Q: A phenylalanine on the flagellar protein FliJ from Alcaligenaceae touches both helices of a 94-residue minibinder.

The FliJ target is: MNKAHAFQALMNLARHAAQKAGKELYLLANERQRAQAQLTLLHDYRLDYARRLQQAVQIGLPASSLKNFRQFITTLDAAISQQSHVVARQETQVREKRQYWQTGKRRLNAFEALETRARSRQRELENRSEQIANDETSARMHYMHNT

The starting binder is: ARRDDRRDARAVRRFFSSMRRAARRVARLLRQLVRDALGDDDDDDDDDESSDRRRLRRSEAESAARILEALAKAFSSAERSFEEADDEAERRLA

The two are predicted to dock like this:
Amino acid sequence: MNKAHAFQALMNLARHAAQKAGKELYLLANERQRAQAQLTLLHDYRLDYARRLQQAVQIGLPASSLKNFRQFITTLDAAISQQSHVVARQETQVREKRQYWQTGKRRLNAFEALETRARSRQRELENRSEQIANDETSARMHYMHNT
Amino acid sequence: ARRDDRRDARAVRRFFSSMRRAARRVARLLRQLVRDALGDDDDDDDDDESSDRRRLRRSEAESAARILEALAKAFSSAERSFEEADDEAERRLA
């Protein structure tokens, strides 16, 4: 494979890698958003159940019923704690994938800048070659006319 | 007095019935969290992550799922307890 085809192959691989990383980042961000929404629902339930505990106390429920209700809230707090850890882990995953995607994007931009400079240099060389050929044609036509 | 006792019993019954439904909602949510923690069943072999990092992520996901499933079972048990309390309150009205 000559160098021009090898460079284009590297560009295509970098483009595919950046696109894949971007898709993976999008999916991870959606998972984090969903997990956060579920954590918010757990917090909403916790607030509702705190109000229900106040109602149970006002009704004068037996101590055994209040114990069961307090244990229910304690278990809910454990669920909130566990889901908070899940969300924190996903936030780290999103941050790491974003950094990975940004690095790939910078690499792709660097390859594209090199390609742009190479294309501009090639066009400049082609313009000079065309100008030289045009000058030679004009000189040959002038010579032909005068002879 | 007797009318007051019946009114109090109906209020207690409505409370336990409401708590039974709440426990069921939480158990359902926690079971969904278990499914989410385990992720899809897809094994993405195309992942660029190292095998050590992948192994750690799976271990953390399985640990989270075990805890959330235990909590879901606890809320299902709470649902049954509130149902029993509701049934007891109903018997006292009869």

What surrounds that residue?

A: Target Phe72 belongs to a hydrophobic stretch with Tyr45, Tyr49, Phe69 and Leu76, bordered by arginines and glutamines. All structures and binding effects here are computed, and none has been tested experimentally.

Q: The first trial is L29E. Leu29, in binder helix 1, rests against target Gln38 and Leu42. What happens to complex formation?

A: It is predicted to be strongly disfavoured. No reliable pose emerges, probably because burying a charge beside target Leu42 is costly.

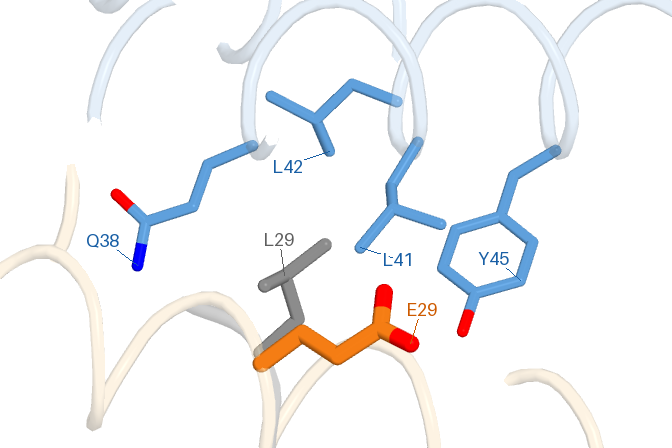
L29E is overlaid on the earlier pose, with the old side chain gray, the new one orange, and target Gln38, Leu41, Leu42 and Tyr45 blue. Each close-up shows one of several predicted models, with close polar atoms joined by dashes; some don't hold up in repeat predictions, and the text doesn't count them.

Q: Binder Ala23 contacts target Phe72, while Arg57 in helix 2 grazes target Gln93. How does A23W+R57E affect binding strength?

A: Predicted strength is about unchanged. Trp23 still meets Phe72, and Glu57 brushes target Arg89. The pose shifts, with gained and lost contacts perhaps cancelling.

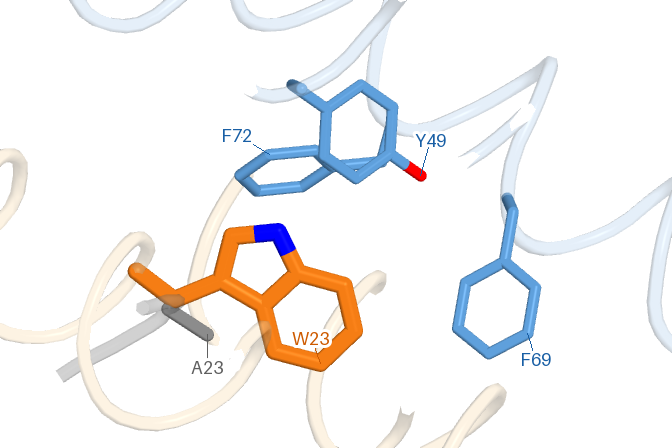
A23W is shown with target Tyr49, Phe69 and Phe72.

Q: Binder Ser18 hydrogen-bonds to target Arg52. Is S18K likely to harm binding?

A: Yes, it is predicted to. Lys18 hardly reaches Arg52, and binder Glu60 stops packing against target Arg89. Trading a hydrogen bond for neighbouring positive charges is a plausible cause.

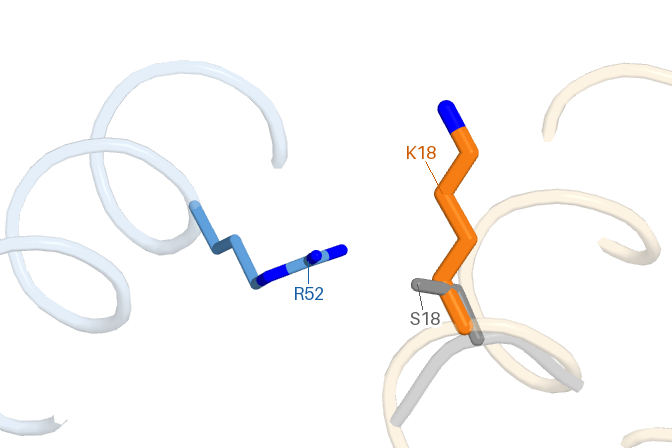
S18K is shown with target Arg52.

Q: Binder Leu33 lies against target Gln38 and Gln83, and binder Leu71 against target Ala78 and Ala79. What does L33Y+L71Q do to complex formation?

A: The prediction turns sharply against it, with no dependable pose. Tyrosine may crowd its site, or glutamine may spoil nonpolar packing.

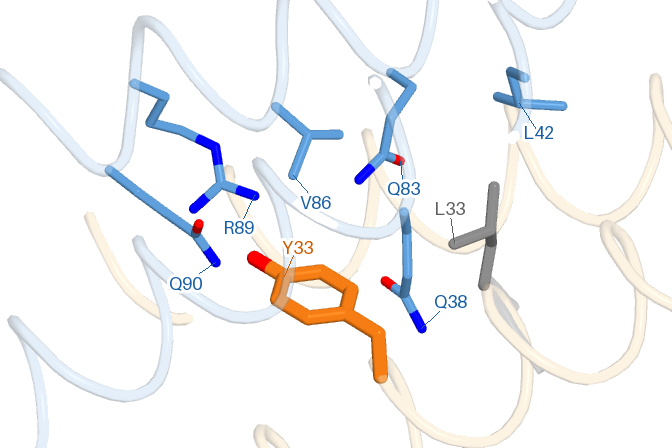
L33Y is overlaid on the earlier pose near target Gln38, Leu42, Gln83 and Val86.

Q: F15R+L29E changes Leu29 again, along with binder Phe15, which nestles among target Arg52, Ala56, Leu61 and Phe69. How does binding strength respond?

A: It is predicted to fall steeply, leaving the pose uncertain. Arginine seems ill suited to that pocket, but L29E alone could account for the loss.

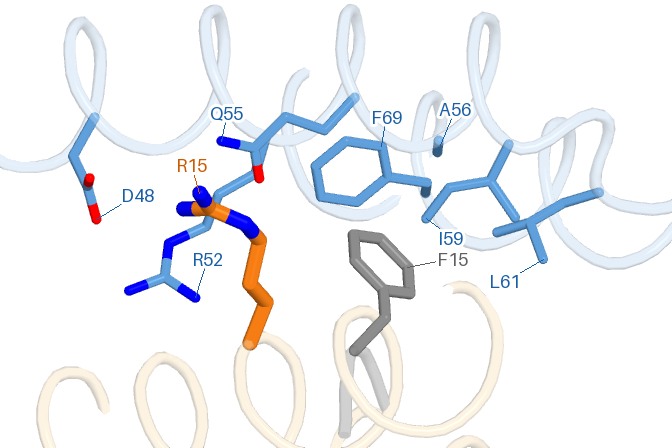
F15R is overlaid on the earlier pose near target Arg52, Ala56, Leu61 and Phe69.

Q: Binder Val26 touches target Tyr45 and Tyr49, one turn from Ala23 on Phe72. Is A23Q+V26D likely to be harmful?

A: Yes, a large loss is expected, and no clear pose forms. Polar groups probably pay a price for shedding water against these rings, though neither mutation is isolated.

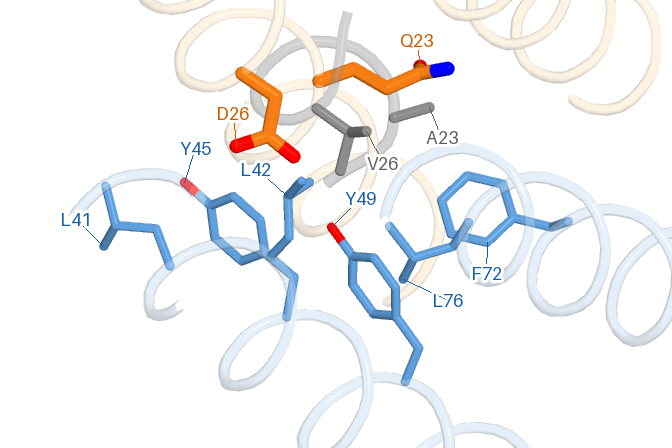
A23Q+V26D is overlaid on the earlier pose near target Tyr45, Tyr49, Phe72 and Leu76.

Q: Binder Arg25 skims target Tyr45, and binder Ile67 leans on target Gln82. What is the outlook for complex formation with R25Y+I67Y?

A: It is predicted to be heavily disfavoured. Either ring might fit poorly, but without a trustworthy pose the cause is unclear.

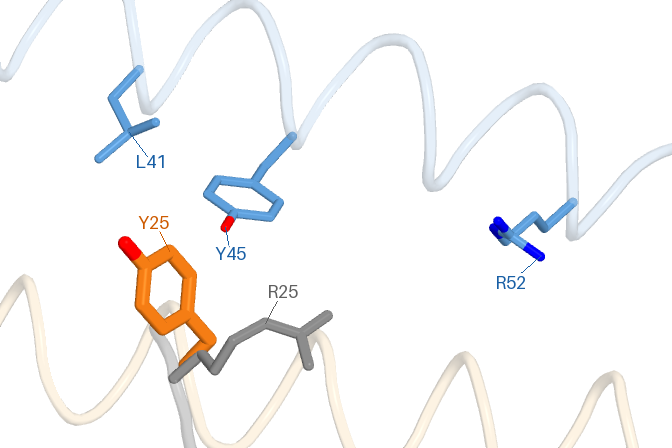
R25Y is shown with target Leu41, Tyr45 and Arg52.

Q: A23D alone replaces the binder's methyl group facing target Phe72. What is the impact on binding strength?

A: Computed strength drops greatly, with no settled pose. Since tryptophan is tolerated here alongside R57E, charge seems a likelier problem than size.

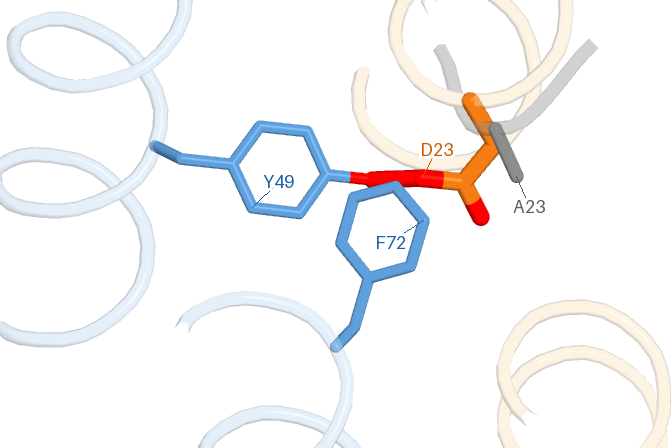
A23D is shown with target Tyr49 and Phe72.

Q: S18Q replaces the binder serine that hydrogen-bonds to target Arg52. Is it likely to hurt?

A: No, it is predicted to help, and this becomes the current lead. Gln18 keeps the hydrogen bond and also packs against Arg52, apparently offering reach without lysine's charge.

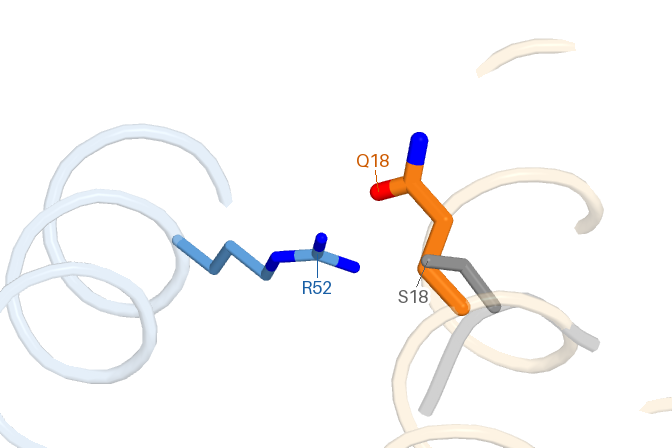
S18Q is shown with target Arg52.

Q: In the current lead, Val12 touches target Leu61, and Val26 touches target Tyr45 and Leu76. How does V12L+V26I affect complex formation?

A: It is predicted to be favoured, so both mutations carry forward. Leu12 and binder Asp8 meet target Ile59, while Ile26 meets target Tyr45 and Phe72. Fuller hydrophobic packing may outweigh a lost salt bridge between binder Asp36 and target Arg34, though neither mutation can be credited alone.

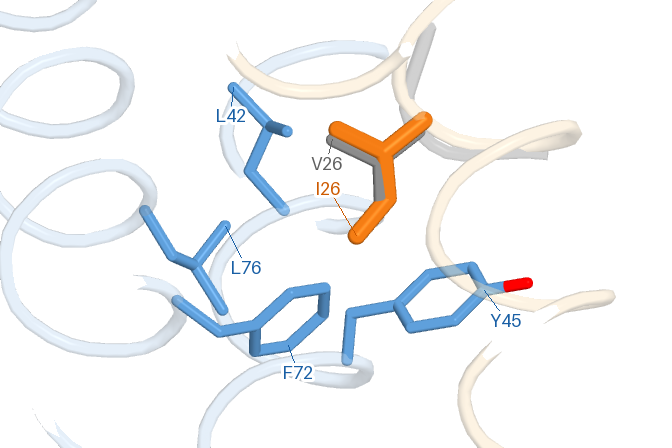
V26I is shown with target Leu42, Tyr45, Phe72 and Leu76.

Q: Phe82, in binder helix 2, now contacts target Asn68, Phe69 and Phe72. What does F82S do to binding strength?

A: Modelled strength decreases. Ser82 makes no lasting contact, the pose shifts, and binder Met19 leaves Phe72. Serine is probably too small and polar to replace the ring.

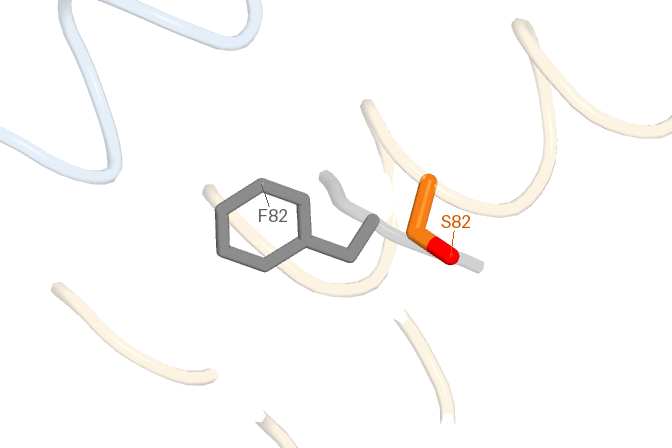
F82S is shown with the old binder overlaid on the new pose and no target residue near enough to draw.

Q: Binder Arg25 now rests on target Tyr45, and Arg57 still grazes target Gln93. Is R25Y+R57K likely to be harmful?

A: Yes, severely so in the prediction. Tyr25 stays against Tyr45 and Lys57 brushes target Arg89 and Gln93, while binder Ala11 and Leu33 lose target Ile59 and Gln83, respectively. These changes hardly explain so large a drop. R25Y is suspect after two poor pairings, but is never tried alone.

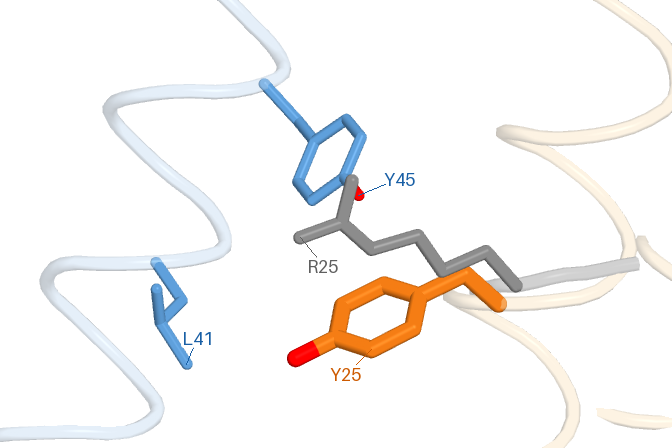
R25Y is shown with target Leu41 and Tyr45.

Q: Binder Ala22 touches target Tyr49, and Asp40 in the binder's loop sits near the like-charged target Glu31. What does A22R+D40R mean for complex formation?

A: It is predicted to be strongly disfavoured, with no reliable pose. Arg22 may fit badly among the tyrosines near target Arg52, outweighing any charge relief in the loop, though D40R could also contribute.

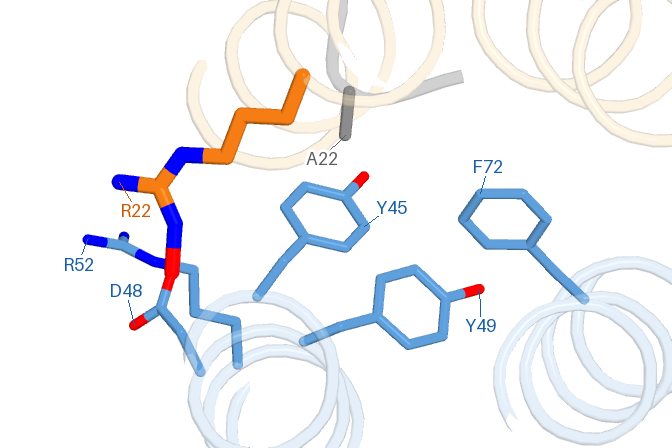
A22R is shown with target Tyr45, Asp48, Tyr49 and Arg52.

Q: Binder Asp46, also in the loop, lies near target Glu24. How does D46N change binding strength?

A: Little change is predicted, so the current lead stays. Asn46 has no steady contact, suggesting that the repulsion it removes matters little.

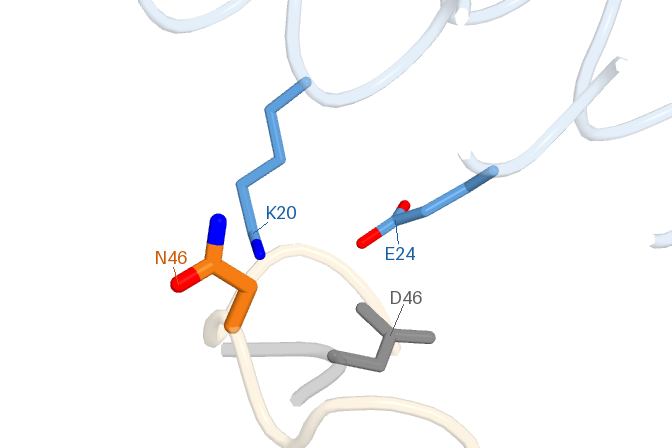
D46N is shown with target Lys20 and Glu24.

Q: Binder Ala22 touches target Tyr49, while Ala64 in helix 2 only skims target Gln82, Val86 and Arg89. Is A22L+A64M likely to be harmful?

A: No, a benefit is predicted, and both are kept. In a shifted pose, Leu22 packs against target Tyr45, Asp48 and Tyr49, and Met64 against target Ala79, Gln82 and Gln83. They plausibly fill space that alanine leaves empty, but their separate shares are unknown.

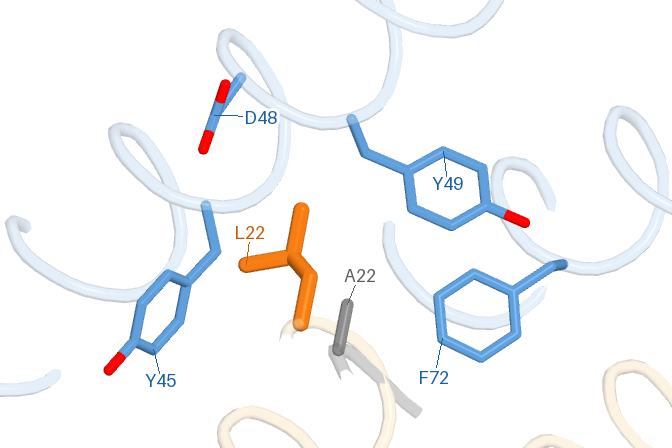
A22L is shown with target Tyr45, Asp48, Tyr49 and Phe72.

Q: Which design is best overall?

A: The one carrying V12L+S18Q+A22L+V26I+A64M, predicted to bind far better than the start, with a confidently modelled interface.

Its sequence is: ARRDDRRDARALRRFFSQMRRLARRIARLLRQLVRDALGDDDDDDDDDESSDRRRLRRSEAESMARILEALAKAFSSAERSFEEADDEAERRLA

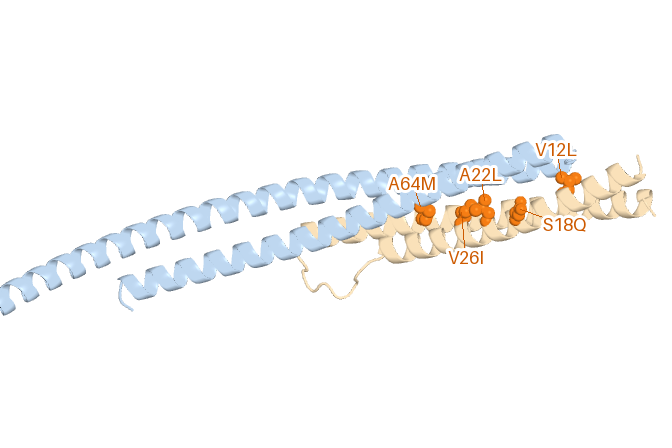
The whole complex shows the target in pale blue, the binder in pale orange, and side chains changed from the start as orange spheres.

Q: What does this target want from a binder?

A: The predictions favour a hydrophobic face along binder helix 1: Leu12 and Phe15 near target Leu61, Leu22 and Ile26 against the aromatic rings, and Leu29 beside target Leu42. At binder position 18, they prefer neutral, hydrogen-bonding glutamine facing target Arg52. On helix 2, they favour keeping the large Phe82 and, on evidence from paired mutations only, nonpolar side chains at 64, 67 and 71.

They argue against acidic residues at binder positions 23 and 29, lysine at 18 and serine at 82. Less certainly, they also discourage arginine at 22, tyrosine at 25 and aspartate at 26.